Client: My target is a GIY-YIG nuclease family protein from Mycolicibacterium. Its sequence: MKWEQFTTLEAAAKFAPTSPGVYAIGTVSRLHGLPISTSWAYIGMAKNLRQRIAQHLPNSEFNKMLRAWIHANHAVVEIWTKKLTSADEADALETLMIGELNPIFNTMKRTNLGKKDDNEQS

The starting minibinder: QSKREQIIRLSKSFRRSQRRIDERFESALNAGKDPSGVIASARKLHTDFQKELHKLMLEAYDDDDFDDDDEDFDDDDQ

Where is the site?

Consultant: It spans target strands around Leu31 and Ile36 and a helical surface including Met65, Ala68 and Ala72. The binder covers it with two helices and an acidic tail. Every structure and outcome here is computed, not measured.

Client: Each mutant builds on the best design so far, the template. What does H54V do, where binder His54 touches target Ile104?

Consultant: Predicted binding is essentially unchanged, so the template stays. Valine also meets Ile104, suggesting that this contact needs no ring.

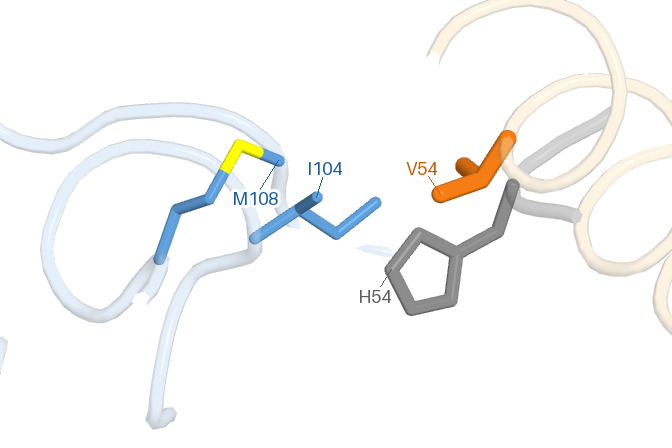
H54V near target Ile104 and Met108, with the old side chain gray, the new one orange and target residues blue. Only one of the repeated predictions is pictured each time, with dashes for its possible hydrogen bonds; the discussion ignores those that don't recur across predictions.

Client: And F14A/F25Y? In the first helix, Phe14 rests on target Val76, and Phe25 on Leu31 and His32.

Consultant: Predicted binding is much weaker, with no reliable placement of the binder. Alanine may leave Val76 uncovered, but this pair cannot separate the two mutations.

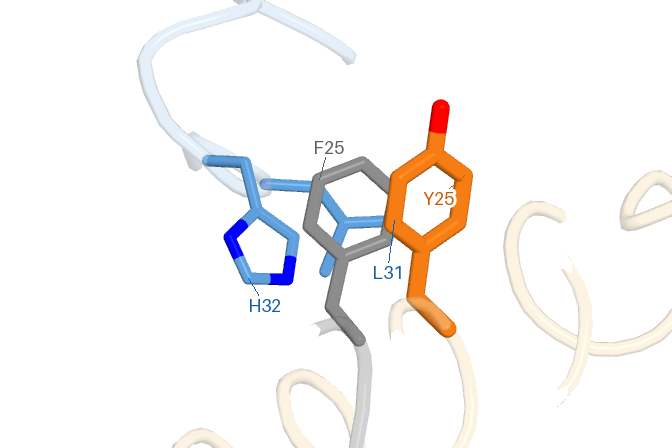
F25Y beside target Leu31 and His32.

Client: What about S11Y? Binder Ser11 touches target Ala72 and hydrogen-bonds to its backbone.

Consultant: Predicted affinity decreases sharply. No dependable complex emerges; tyrosine is probably too bulky for such a close approach.

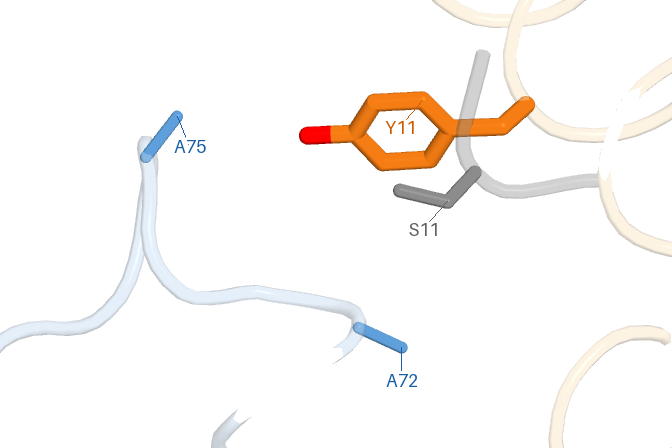
S11Y near target Ala72 and Ala75.

Client: H46Q? In the second helix, His46 hydrogen-bonds to target Thr27 and Ser37 and lies across the neighboring strand residues.

Consultant: This is expected to be a far weaker binder, and its position is uncertain. Glutamine can hydrogen-bond, but presumably cannot reproduce the flat ring's fit.

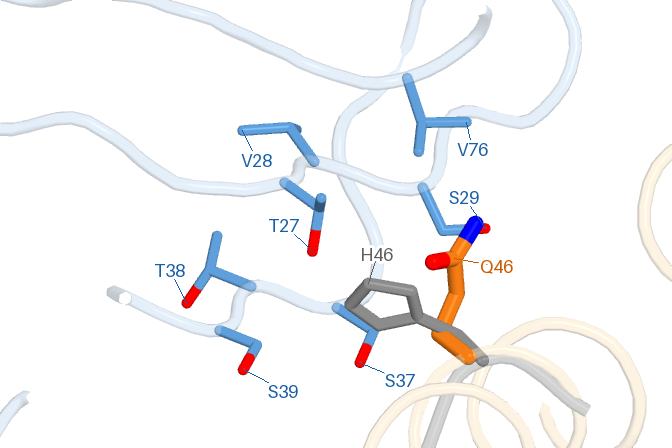
H46Q, overlaid on the template's pose, near target Thr27, Ser29, Ser37 and Ser39.

Client: Take I39N/F49L. Binder Ile39 contacts target Leu31, and Phe49 contacts Asn73.

Consultant: The pair is predicted to impair binding severely, leaving no convincing arrangement. A polar group beside Leu31, the lost aromatic ring, or both could be responsible.

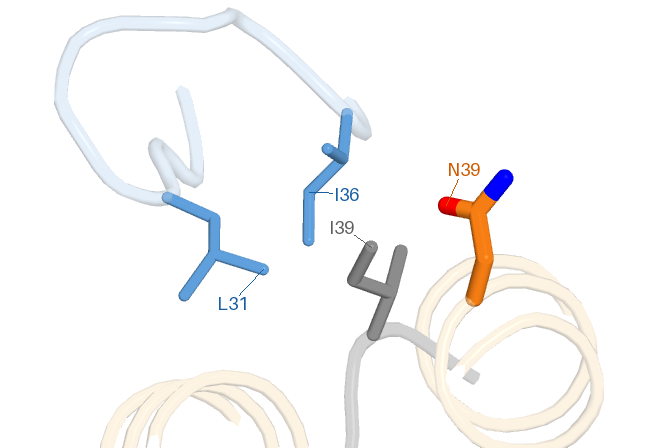
I39N near target Leu31 and Ile36.

Client: How about F14H, changing the ring that covers target Val76?

Consultant: Predicted affinity decreases greatly, and the binder finds no clear position. Val76 seems to need a large hydrophobic partner, which would also explain the earlier alanine-containing mutant.

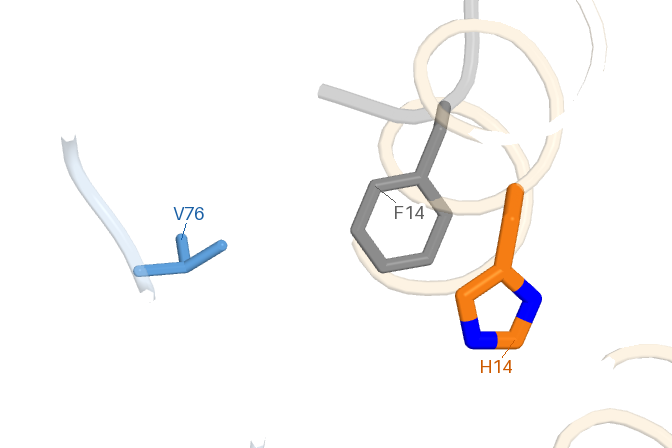
F14H beside target Val76.

Client: E26R reverses a charge in the first helix, where Glu26 leans on target His32. What follows?

Consultant: Predicted binding is stronger, and this becomes the template. Arg26 only grazes His32, while binder Arg15 gains contact with target His74. The contacts offer no clear explanation.

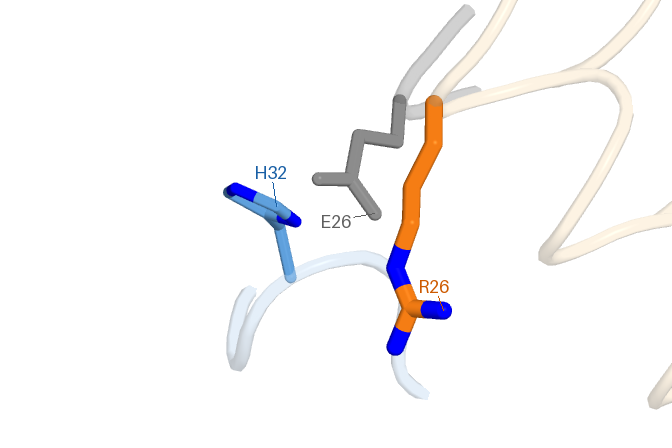
E26R beside target His32.

Client: And I21L? Binder Ile21 just brushes target Leu31.

Consultant: It is predicted to improve binding and is kept. Leu21 is equally peripheral, but binder Gln18 and Asp22 gain hydrogen bonds to the backbone of target Arg30 and His32, while Met57 loses target Phe105. Leucine, which favors helices, may help the first helix settle against the target.

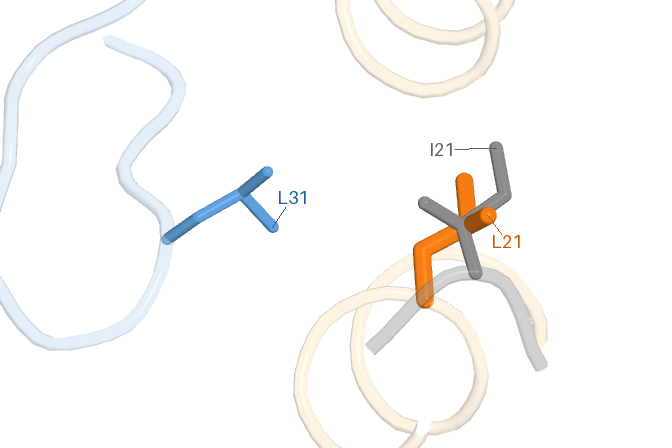
I21L near target Leu31.

Client: What of A42Y/R43M? Binder Ala42 meets target Leu31; Arg43 lies against Ile36 and hydrogen-bonds to its backbone.

Consultant: Predicted binding is far weaker, without a trustworthy pose. Tyrosine may crowd the strands, and methionine's side chain cannot donate that hydrogen bond. Either could matter.

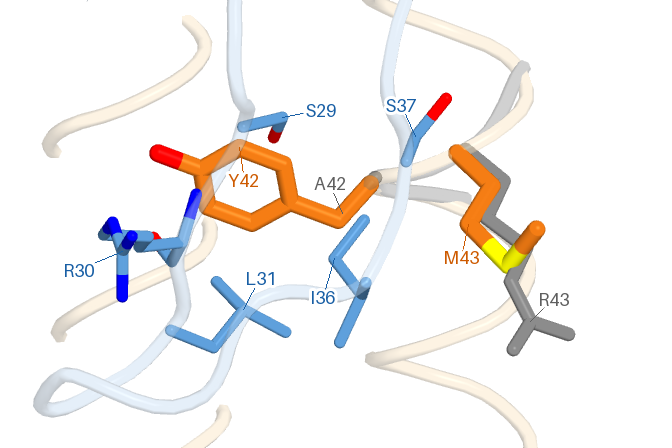
A42Y/R43M, overlaid on the template's pose, near target Ser29, Leu31 and Ile36.

Client: In the tail, Phe73 touches target Ala68 and His71. Does F73D matter?

Consultant: Predicted affinity holds about level, so phenylalanine stays. Aspartate makes no lasting target contact, suggesting that this ring's packing is dispensable.

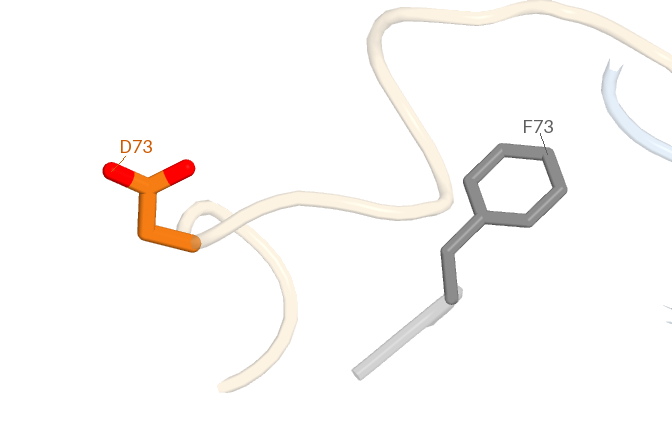
F73D, with the old binder overlaid on the new pose.

Client: M57R? Binder Met57 sits among target Met65, Ala68 and Trp69.

Consultant: That mutant is expected to be a much weaker binder. Its placement is unresolved, and burying a charge in this hydrophobic patch is the likely cost.

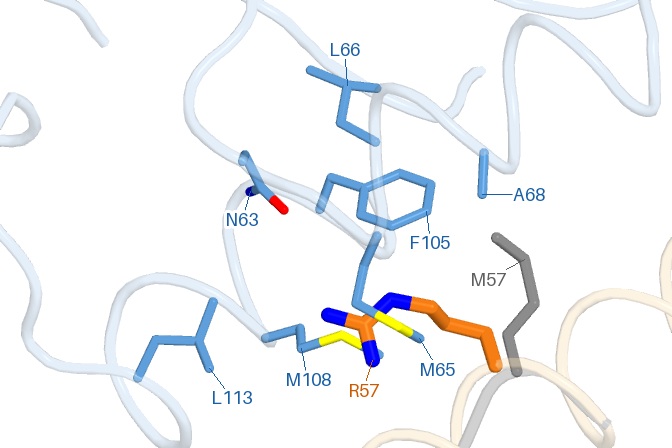
M57R, overlaid on the template's pose, near target Met65, Ala68 and Phe105.

Client: What about D68L? The tail's Asp68 forms a salt bridge with target Arg67.

Consultant: Predicted affinity increases, and the mutation joins the template. Binder Leu68 rests on target Ala68, binder Asp67 takes over the salt bridge, and Phe73 reaches target Ala72. The tail apparently adds hydrophobic contact without sacrificing charge pairing.

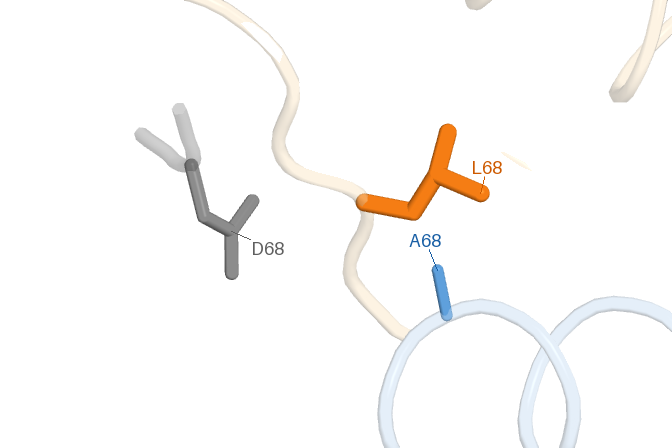
D68L near target Ala68, with the old binder overlaid on the new pose.

Client: And Q18H/R43Q? Binder Gln18 hydrogen-bonds to target Ser29 and the Arg30 backbone, and Arg43 to the Ile36 backbone.

Consultant: Predicted binding is stronger, so both carry forward. The new residues preserve those bonds, and binder Tyr61 gains contact with target Asn112. Less flexible side chains may make the same bonds more cheaply, though neither mutation can be credited alone.

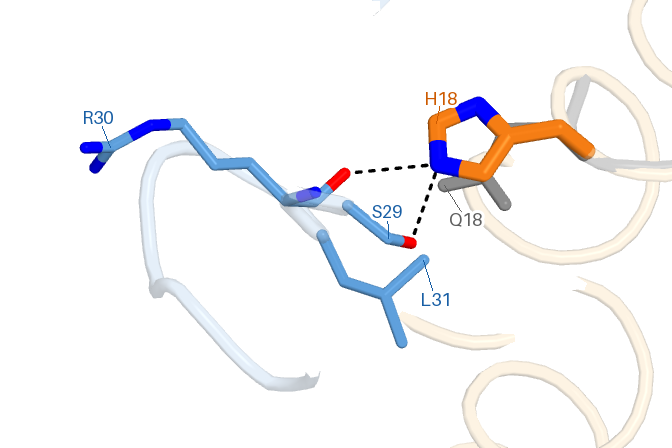
Q18H near target Ser29, Arg30 and Leu31.

Client: Binder Ala42 now touches target Leu31 and Ile36. How does A42L fare?

Consultant: It is predicted to impair binding, so alanine stays. Leucine additionally reaches target Ser29, but binder His18 loses its hydrogen bond there, Gln43 loses its bond to Ile36, and Arg26 no longer rests on His32. Bulk here seems to disturb the neighbors, consistent with the tyrosine-containing mutant.

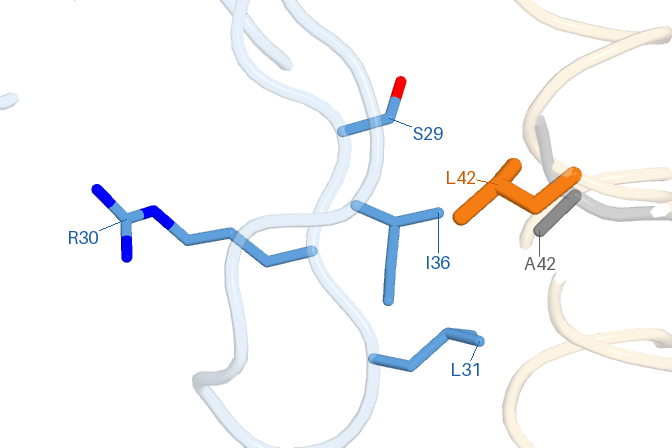
A42L among target Ser29, Leu31 and Ile36.

Client: Consider F25Y/M57L. Binder Phe25 covers target Leu31 and His32; Met57 meets Met65, Ala68 and Trp69.

Consultant: Predicted binding is similar, and neither is adopted. Tyrosine keeps both partners, while leucine keeps Met65 and Trp69, apparently enough for that hydrophobic patch. Tolerance of tyrosine here also points toward F14A as the earlier pair's problem.

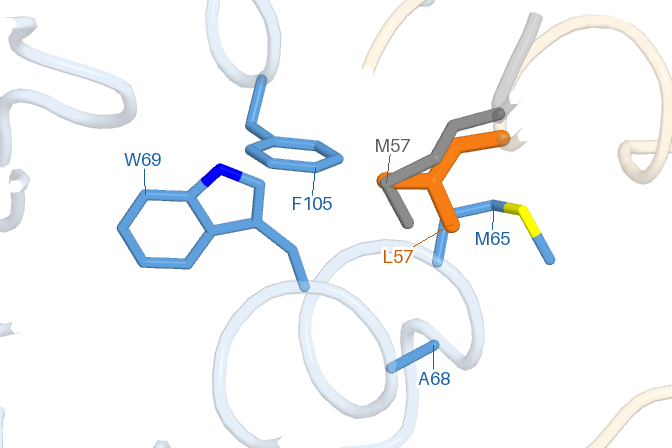
M57L near target Met65, Ala68 and Trp69.

Client: And F25Y/L68F, pairing that change over target Leu31 and His32 with one where binder Leu68 touches target Ala68?

Consultant: Predicted affinity hardly moves, so the template stands. Both rings retain those contacts, and the backbone of binder Asp70 gains a hydrogen bond to target His71. Leucine seemingly covers Ala68 well enough already.

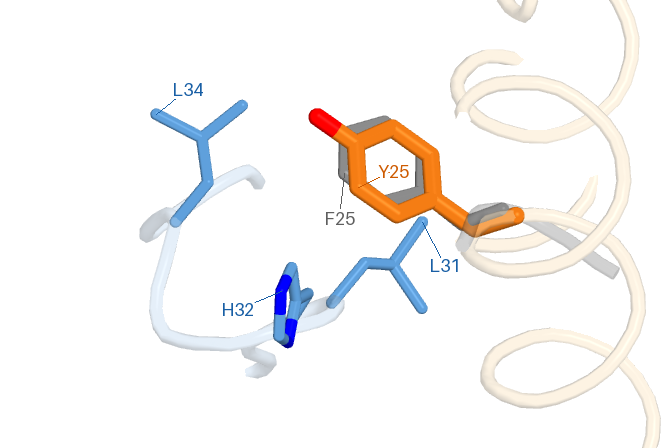
F25Y near target Leu31, His32 and Leu34.

Client: R15M/L58K? Binder Arg15 touches target Ala75, and Leu58 touches Met108.

Consultant: This is expected to be a comparable binder and is not retained. Both contacts persist, with Met15 adding target His74 and Lys58 adding Ile104. Aliphatic stretches may serve at these positions regardless of charge.

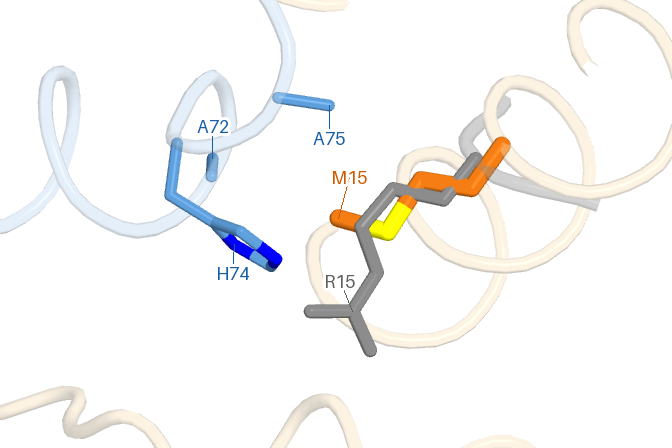
R15M near target Ala72, His74 and Ala75.

Client: What happens with H46T/F49K? Binder His46 bridges target Thr27 and Ser37, while Phe49 lies against Asn73.

Consultant: Predicted binding is weaker, and the pair is dropped. The binder shifts, with Thr46 hydrogen-bonding to target Ser29, and Lys49 to Asn73 and the Ala72 backbone. These bonds probably cannot replace histidine's broad fit, the lost His18 bond to Ser29, and binder Gln50's lost packing on the strands. Each mutation's share is unclear.

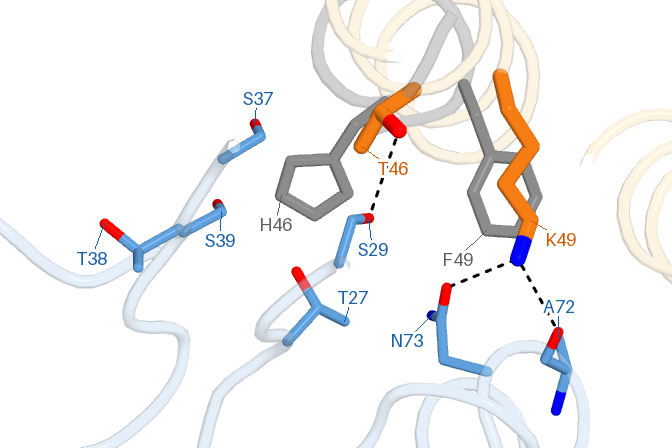
H46T/F49K near target Thr27, Ser29, Ser37, Ala72 and Asn73.

Client: Which design is best overall?

Consultant: The one carrying Q18H/I21L/E26R/R43Q/D68L, whose predicted binding is much stronger than the starting design's: QSKREQIIRLSKSFRRSHRRLDERFRSALNAGKDPSGVIASAQKLHTDFQKELHKLMLEAYDDDDFDLDDEDFDDDDQ

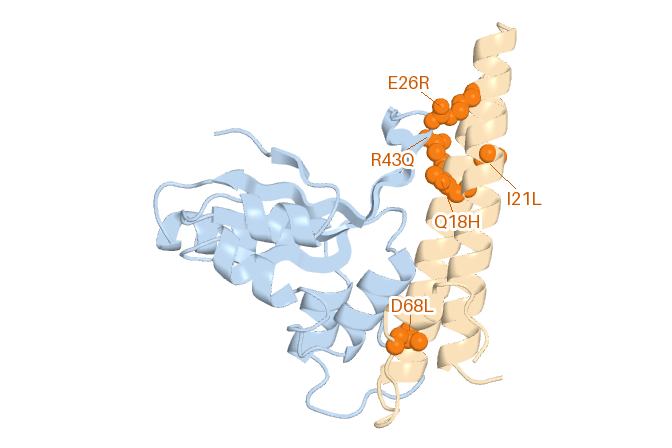
The final complex, with the target pale blue, the binder pale orange and side chains that differ from the start as orange spheres.

Client: So what does this target want?

Consultant: Along the strands and adjoining loop, the predictions favor hydrogen bonds from binder His46, His18, Asp22 and Gln43, with a small Ala42 nearby. They favor a small Ser11 against target Ala72, and hydrophobic side chains elsewhere: Phe14 on target Val76, methionine or leucine at 57 on Met65 and Trp69, and leucine or phenylalanine at 68 on Ala68. Binder Leu21 and Arg26 help for less obvious reasons, and position 25 accepts phenylalanine or tyrosine.

They disfavor bulk at binder positions 11 and 42, a polar ring at 14, a positive charge at 57, and replacing His46. Extra contacts alone do not ensure stronger predicted binding, especially when they displace existing hydrogen bonds.